# Reshaping a nanobody against a bacterial DUF4065 protein

The surface covered by this nanobody lies across two helical stretches of a bacterial DUF4065 domain-containing protein. Aromatic and aliphatic side chains sit among charged ones there, with a polar loop alongside.

Target sequence: MNEITIFSVAEWFLNKEPMTHKKLQKLCWYAYSWFIYIENDSPEDLTNKLFDCKFQAWVHGPVSTELYDIYKGSGMTLLETSKSPKFNAEVEKFLNDIFDNYGEFDGGELESITHQELPWKNARGDLKPYEASQNVISDKDIFKEYAER

Starting nanobody: EVQLQASGGGLVQAGGSLRLSCAASGRNSVTLVMAWFRQAPGKEREFVTAIRLMAGTTSYTDSVKGRFTISRDNAKNTVYLEMNSLKPEDTAVYYCATVDSIFKRHPHNENGMDYWGQGTQVTVSS

Predicted complex (target, then binder):
Amino acid sequence: MNEITIFSVAEWFLNKEPMTHKKLQKLCWYAYSWFIYIENDSPEDLTNKLFDCKFQAWVHGPVSTELYDIYKGSGMTLLETSKSPKFNAEVEKFLNDIFDNYGEFDGGELESITHQELPWKNARGDLKPYEASQNVISDKDIFKEYAER
Amino acid sequence: EVQLQASGGGLVQAGGSLRLSCAASGRNSVTLVMAWFRQAPGKEREFVTAIRLMAGTTSYTDSVKGRFTISRDNAKNTVYLEMNSLKPEDTAVYYCATVDSIFKRHPHNENGMDYWGQGTQVTVSS
Repeated sequence: MNEITIFSVAEWFLNKEPMTHKKLQKLCWYAYSWFIYIENDSPEDLTNKLFDCKFQAWVHGPVSTELYDIYKGSGMTLLETSKSPKFNAEVEKFLNDIFDNYGEFDGGELESITHQELPWKNARGDLKPYEASQNVISDKDIFKEYAER
Repeated sequence: EVQLQASGGGLVQAGGSLRLSCAASGRNSVTLVMAWFRQAPGKEREFVTAIRLMAGTTSYTDSVKGRFTISRDNAKNTVYLEMNSLKPEDTAVYYCATVDSIFKRHPHNENGMDYWGQGTQVTVSS
């Protein structure tokens, strides 16, 4: 079984299909986010995380800078992988559920969805839509976004 | 597609113990959450406890904390509820439940559950 990191989760999604860097970032974002909601009881105690990551509220939605550094410069090309990370049955079911729910959208559609959600909006605060930001997205806001649904 | 079988109920004296089990079967019976609910006569069904199967996180309604323990068999699709220090107020039909999709309500909410086992009766005499 492979260690669960943003990198191994990213490789897992790339093993499902080739995709743009923007789409990959958003799938990893939603895996991180839904895990926080499902695996914790309240926004006041968020100790259970799929992997450690500080997503930033960029103009085009949530971004992991660590993942960005690997794939920057790819533009709109489709990323591919020859790796096939393996996780236990529960984690693989969870990632399949994420892919089944969000994988039909392209990166731009996923970006638009993140712009409507509390975590990205709250981290942006009063910034104008075009203003760059490195503001870290709050895990509490992630939990609250899904709790209101 | 997923079928749940709850068992282990019975009659027990106050202060006693019981162990309930919930076995999952069917195609693609892997699940991320297993929960127990109970319904006493004339009352609405209420949340008792849940376990999240990725991290193993457990939660309990206040009235059972410290007395009930939920756990999972690592090798099987079976979840257990150990009930200790039982009280007459614990008398109810106990149901196990799970979800088809994580994109629903939190596991404490019965309306978020997709699959329900048949109940098992627990009766605690004084």

Every structure and outcome here was computed, and none was checked by experiment. Residues are numbered sequentially along each chain, without an antibody scheme.

All three binding loops started in contact. In CDR1, Val30 and Leu32 lay against the target helix bearing Glu90 and Lys93. In CDR2, Arg52 paired with target Asp41, and Met54 reached target Phe35 and Phe94. CDR3 covered target Trp34, Tyr37 and Ile38. In each trial, a script made substitutions in the template, meaning the best design so far.

## Trial 1: Thr58Lys/Phe103Ile

Thr58Lys/Phe103Ile scored above the starting design and became the template. In CDR3, isoleucine kept the ring's contacts with target Trp34, Asp97, Ile98 and Asn101 but let go of Tyr102. Position 58 in CDR2 only grazed target Asp41 before and after. A compact hydrophobic residue may suit the Trp34 patch, though neither substitution was tested alone.

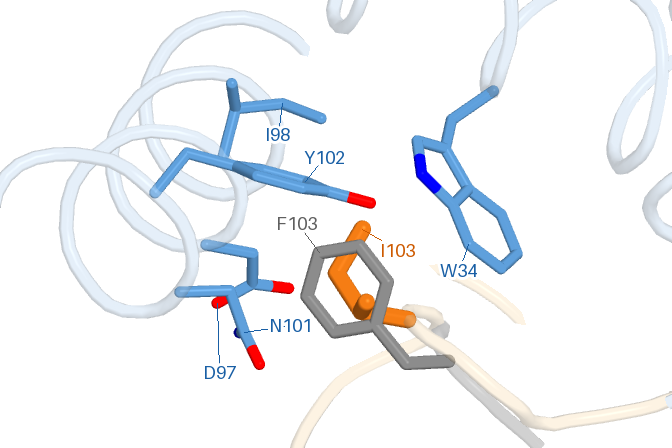
Phe103Ile beside target Trp34, Asp97, Ile98, Asn101 and Tyr102, with the old side chain gray, the new one orange and target residues blue. Throughout, dashed lines are the polar contacts of just the one model drawn; the discussion ignores those that don't recur across predictions.

## Trial 2: Arg52Leu/Ala55Leu/Ile102Val

Predicted affinity decreased with Arg52Leu/Ala55Leu/Ile102Val. Leucine could replace neither Arg52's salt bridge to target Asp41 nor its hydrogen bond to the Ile38 backbone. Leu55 reached target Phe35 but lost a backbone hydrogen bond to Glu39, while Val102 added target Phe94. The extra packing apparently could not repay the polar losses.

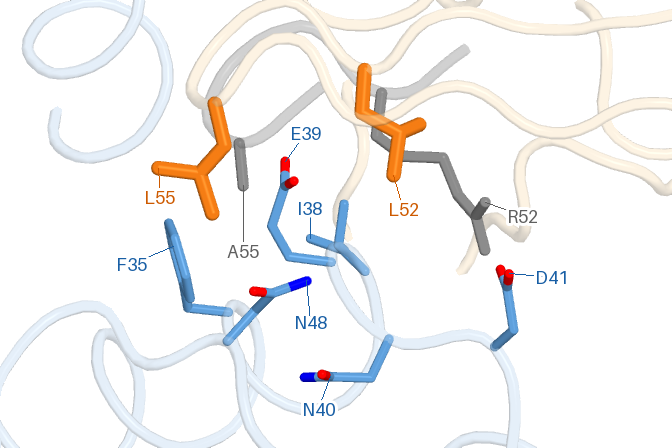
Ala55Leu and Arg52Leu near target Phe35, Ile38, Glu39 and Asp41.

## Trial 3: Leu32Tyr/Ile103Val

Leu32Tyr/Ile103Val brought a large predicted loss. Leu32 had rested on target Glu90, Lys93 and Phe94; tyrosine traded Glu90 for Ile38 and hydrogen-bonded to Asp97. The shorter Val103 lost target Asp97 and Ile98 while touching Tyr102. Either size change may have spoiled the fit along this helix.

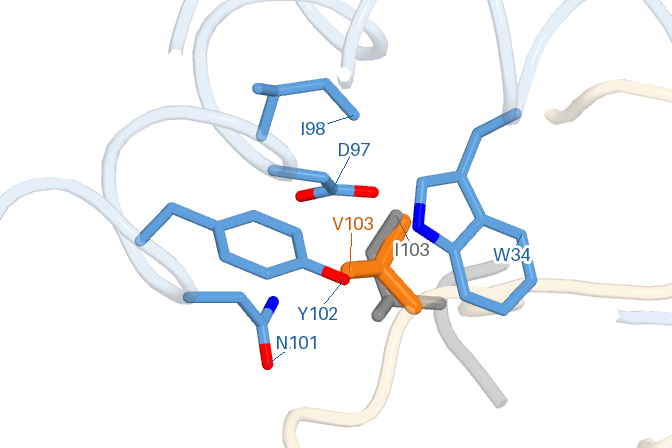
Ile103Val with target Trp34, Asp97, Ile98, Asn101 and Tyr102.

## Trial 4: Thr57Gln/Ile102Leu/Lys104Arg

Thr57Gln/Ile102Leu/Lys104Arg scored about level with the template and was not kept. In CDR2, glutamine gave up threonine's hydrogen bonds to target Glu39 but bonded to Asp41 and still to Asn48, plausibly an even exchange. Leu102 stayed on target Ile38, and Arg104 leaned on target Trp34, which lysine had only brushed.

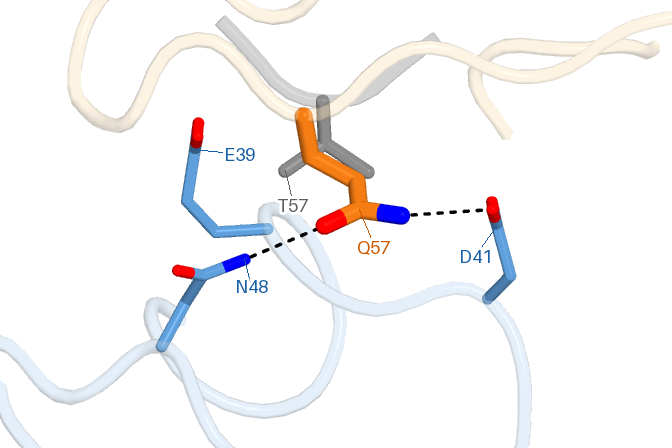
Thr57Gln among target Glu39, Asp41 and Asn48.

## Trial 5: Val30Trp/Val33Leu/Ile103Met

With Val30Trp/Val33Leu/Ile103Met, the nanobody was predicted to bind far worse. Despite its bulk, Trp30 lost valine's contact with target Lys93. Flexible Met103 exchanged target Asp97 for Tyr102, and CDR1 position 33 made no lasting contact in either form. Compact, branched residues may fit better at 30 and 103, although the effects cannot be separated.

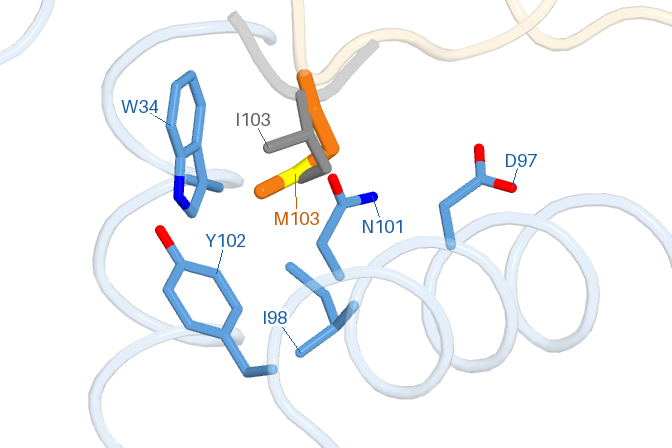
Ile103Met beside target Trp34, Asp97, Ile98 and Tyr102.

## Trial 6: Val30Pro/Thr31Lys/Lys104Arg

Val30Pro/Thr31Lys/Lys104Arg scored below the template. Pro30 lost contact with target Glu90, and Lys31, like threonine before it, hardly reached that acid. Arg104 met target Trp34 but also approached the like-charged Arg149. Repulsion there may have contributed, as may the loss of backbone hydrogen bonds from CDR2 to target Glu39.

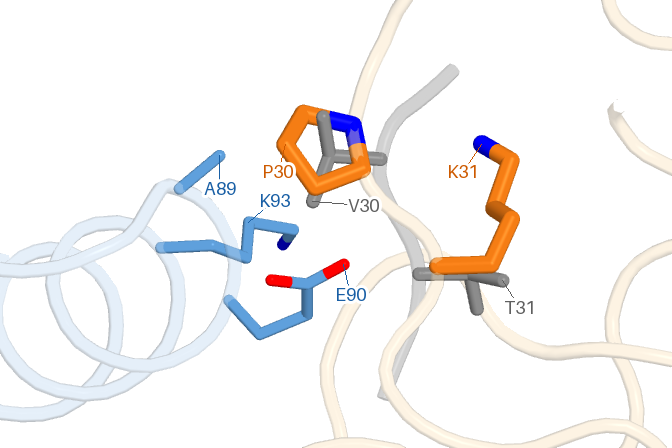
Val30Pro and Thr31Lys opposite target Ala89, Glu90 and Lys93.

## Trial 7: Val33Thr/Arg52Gln

Val33Thr/Arg52Gln was less likely to bind, by the model. Glutamine still lay against target Ile38 and Glu39, but arginine's salt bridge to Asp41 and hydrogen bond to the Ile38 backbone disappeared. Binder position 33 remained without steady contact, making those lost interactions the likelier cause.

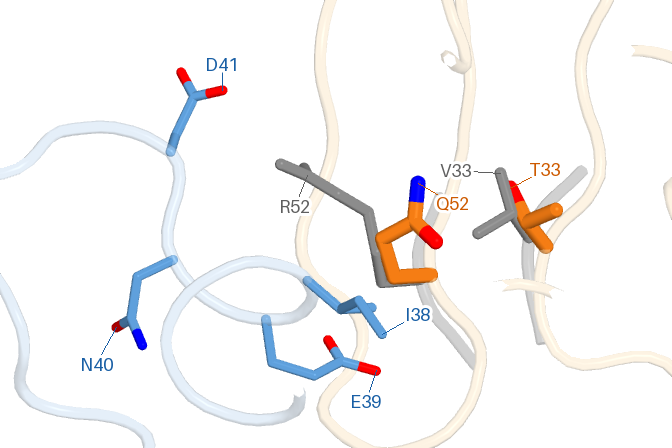
Arg52Gln and Val33Thr with target Ile38, Glu39, Asn40 and Asp41.

## Trial 8: Met54Ile/Arg105Phe/His108Tyr

Met54Ile/Arg105Phe/His108Tyr gave a predicted gain and became the template. Previously unengaged CDR3 positions joined the interface: Phe105 settled against target Ile38, and Tyr108 hydrogen-bonded to target Asp41, as did the unchanged Ser59. Ile54 kept methionine's contacts with target Phe35, Glu90, Val91 and Phe94 but released Glu39.

The wider footprint probably outweighed the losses, which included framework Arg72's salt bridge to target Glu90 and Ile103's contact with target Asp97.

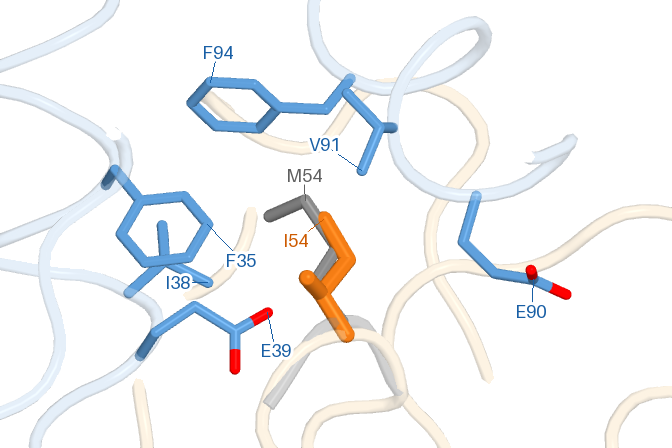
Met54Ile among target Phe35, Glu39, Glu90, Val91 and Phe94.

## Trial 9: Val30Pro/Arg52Pro/Tyr108Asn

Val30Pro/Arg52Pro/Tyr108Asn was predicted to bind worse. Uncharged Pro52 could not pair with target Asp41, the shorter Asn108 no longer reached it, and Ser59's hydrogen bond went too. Pro30 retained only a glancing contact with target Lys93. Abandoning the aspartate and loosening CDR1 are both plausible causes.

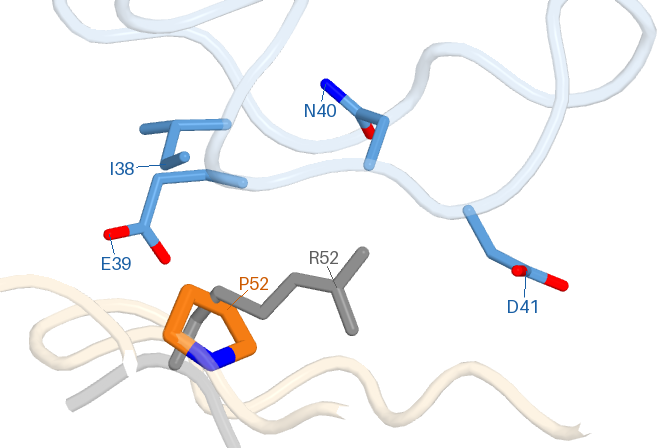
Arg52Pro near target Ile38, Glu39, Asn40 and Asp41.

## Trial 10: Val30Pro/Ile54Val/Thr57Trp

Predicted affinity decreased sharply with Val30Pro/Ile54Val/Thr57Trp. The smaller Val54 lost target Val91 and Phe94, and Pro30 held only target Ala89. Trp57 rested on target Asp41 without threonine's hydrogen bonds to Asn48 and the Glu39 backbone. The combination seems to have underfilled a hydrophobic site while crowding a polar one.

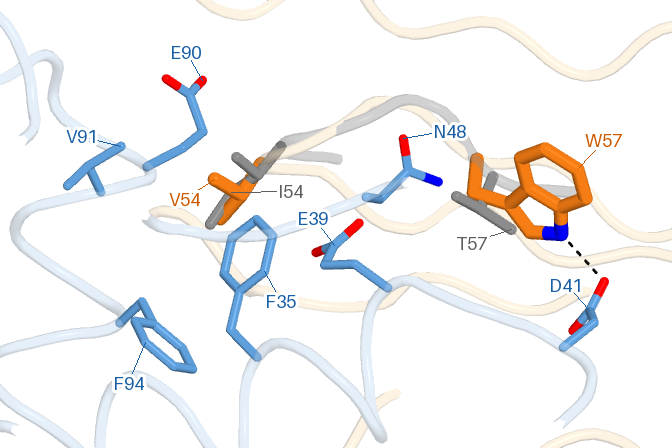
Ile54Val and Thr57Trp with target Phe35, Glu39, Asp41, Asn48, Val91 and Phe94.

## Trial 11: Ser59Arg/Asp100Glu/Ser101Asp

Ser59Arg/Asp100Glu/Ser101Asp left predicted affinity essentially unchanged, so the template stood. Arg59 formed a salt bridge with target Asp41, where serine had offered a hydrogen bond. In CDR3, Glu100 preserved a backbone hydrogen bond to target Lys93. Asp101 still bonded to target Asn101 but put negative charge near Asp97, perhaps cancelling the benefit of the new bridge.

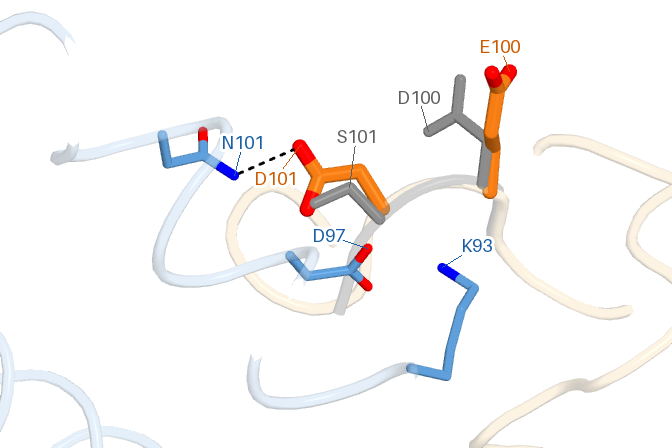
Ser101Asp and Asp100Glu beside target Lys93, Asp97 and Asn101.

## Trial 12: Leu32Phe/Thr57Phe/Ser59Ala

Leu32Phe/Thr57Phe/Ser59Ala scored far below the template. Phe32 touched target Ile38 instead of leucine's partners Glu90, Lys93 and Phe94. Removing the hydroxyls at binder positions 57 and 59 erased their hydrogen bonds to target Glu39, Asn48 and Asp41. Nonpolar side chains were probably poor partners for this polar stretch.

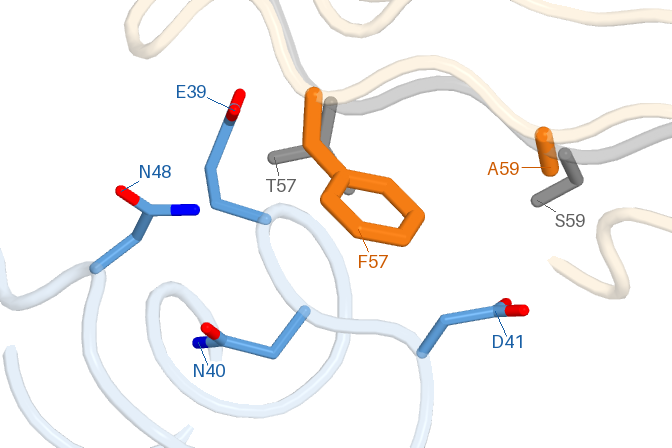
Thr57Phe and Ser59Ala near target Glu39, Asn40, Asp41 and Asn48.

## Trial 13: Ala55Thr/Ile102Val/His106Arg

Predicted affinity increased with Ala55Thr/Ile102Val/His106Arg, making it the new template. Thr55 kept alanine's backbone hydrogen bond to target Glu39, added a side-chain bond to it and reached Phe35. Val102 matched isoleucine's contacts with target Ile38, Phe94 and Asp97. Further along CDR3, Arg106 lay against target Tyr37, which histidine had only skimmed.

Unlike the earlier leucine at 55, threonine added packing without sacrificing a hydrogen bond. That may have helped, though the credit belongs to the combination.

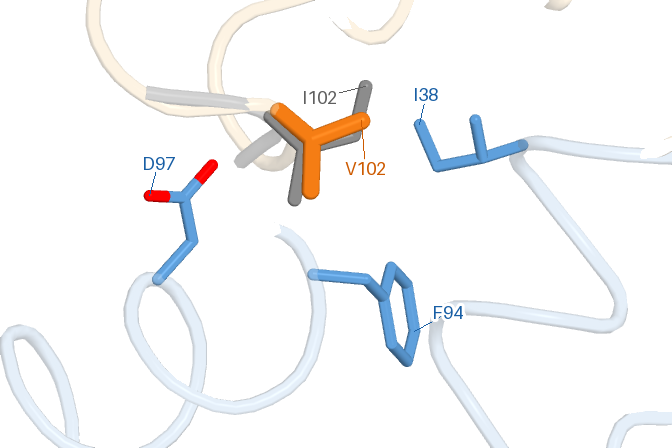
Ile102Val against target Ile38, Phe94 and Asp97.

## Trial 14: Val33Pro/Thr55Glu/Val102Phe

By the model, Val33Pro/Thr55Glu/Val102Phe was far less likely to bind. The nanobody could not be placed reliably on the target, so contacts cannot explain the result. Glu55 might repel target Glu39, Phe102 might be too bulky, or Pro33 might distort CDR1, but these are conjectures.

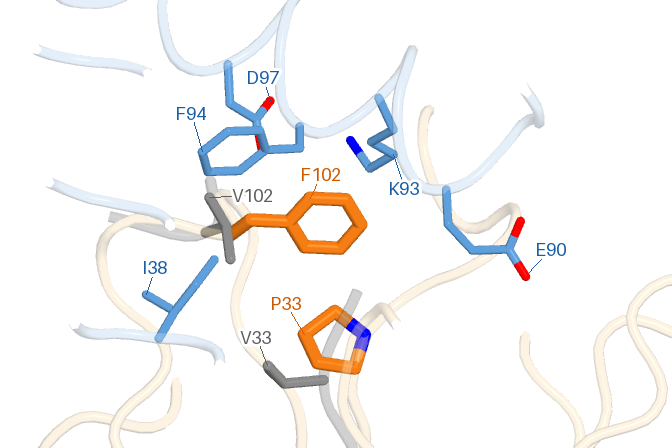
Val102Phe and Val33Pro with target Ile38, Glu90, Lys93, Phe94 and Asp97.

## Trial 15: Arg52Lys/Ile54Tyr/Val102Ile

A large predicted loss followed Arg52Lys/Ile54Tyr/Val102Ile. Lys52 preserved the salt bridge to target Asp41 but not the hydrogen bond to the Ile38 backbone. Tyr54 traded target Phe94 for Asn88, and nearby Thr57 lost its hold on target Glu39 and Asn40. The ring may have displaced CDR2, at a cost that Ile102's added contacts with target Trp34 and Ile98 could not offset.

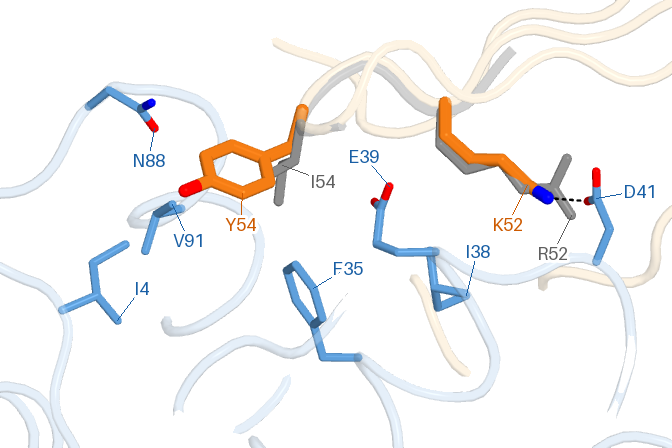
Ile54Tyr and Arg52Lys near target Phe35, Ile38, Glu39, Asp41, Asn88 and Val91.

## The resulting nanobody

The template from trial 13 was the best overall, scoring far above the start with a confidently predicted interface. It carried Met54Ile/Ala55Thr/Thr58Lys/Ile102Val/Phe103Ile/Arg105Phe/His106Arg/His108Tyr.

Final sequence: EVQLQASGGGLVQAGGSLRLSCAASGRNSVTLVMAWFRQAPGKEREFVTAIRLITGTKSYTDSVKGRFTISRDNAKNTVYLEMNSLKPEDTAVYYCATVDSVIKFRPYNENGMDYWGQGTQVTVSS

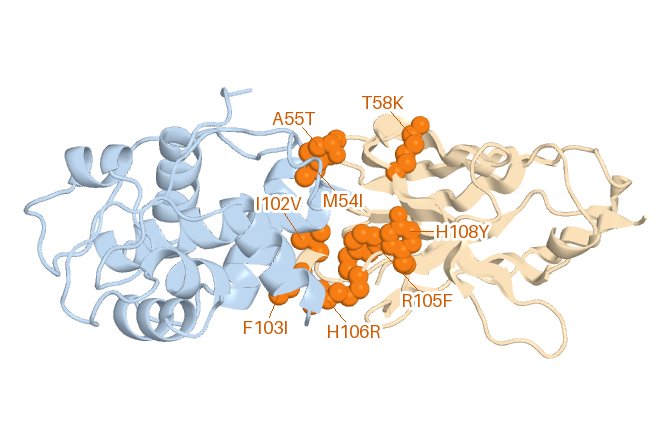
The final complex, with the target pale blue, the nanobody pale orange and side chains that differ from the start as orange spheres.

## What this target wants from a binder

On the helices, the predictions favor compact aliphatic side chains: Val30 and Leu32 along target Glu90 and Lys93, Ile54 against target Phe35, Val91 and Phe94, Val102 on target Ile38, and Ile103 on target Trp34. Larger residues found room later in CDR3, with Phe105 on target Ile38 and Arg106 on target Tyr37.

Around target Glu39, Asp41 and Asn48, they favor hydrogen-bond donors. Binder Arg52 supplied both a charge partner and a bond to the target backbone, supported by the hydroxyls of Thr55, Thr57, Ser59 and Tyr108.

The predictions argue against replacing binder Arg52, placing proline at 30, or putting aromatic rings at 30, 32, 54 or 57. Because substitutions always came in groups, these preferences are inferences, firmest where several variants agreed, as at binder positions 52 and 57.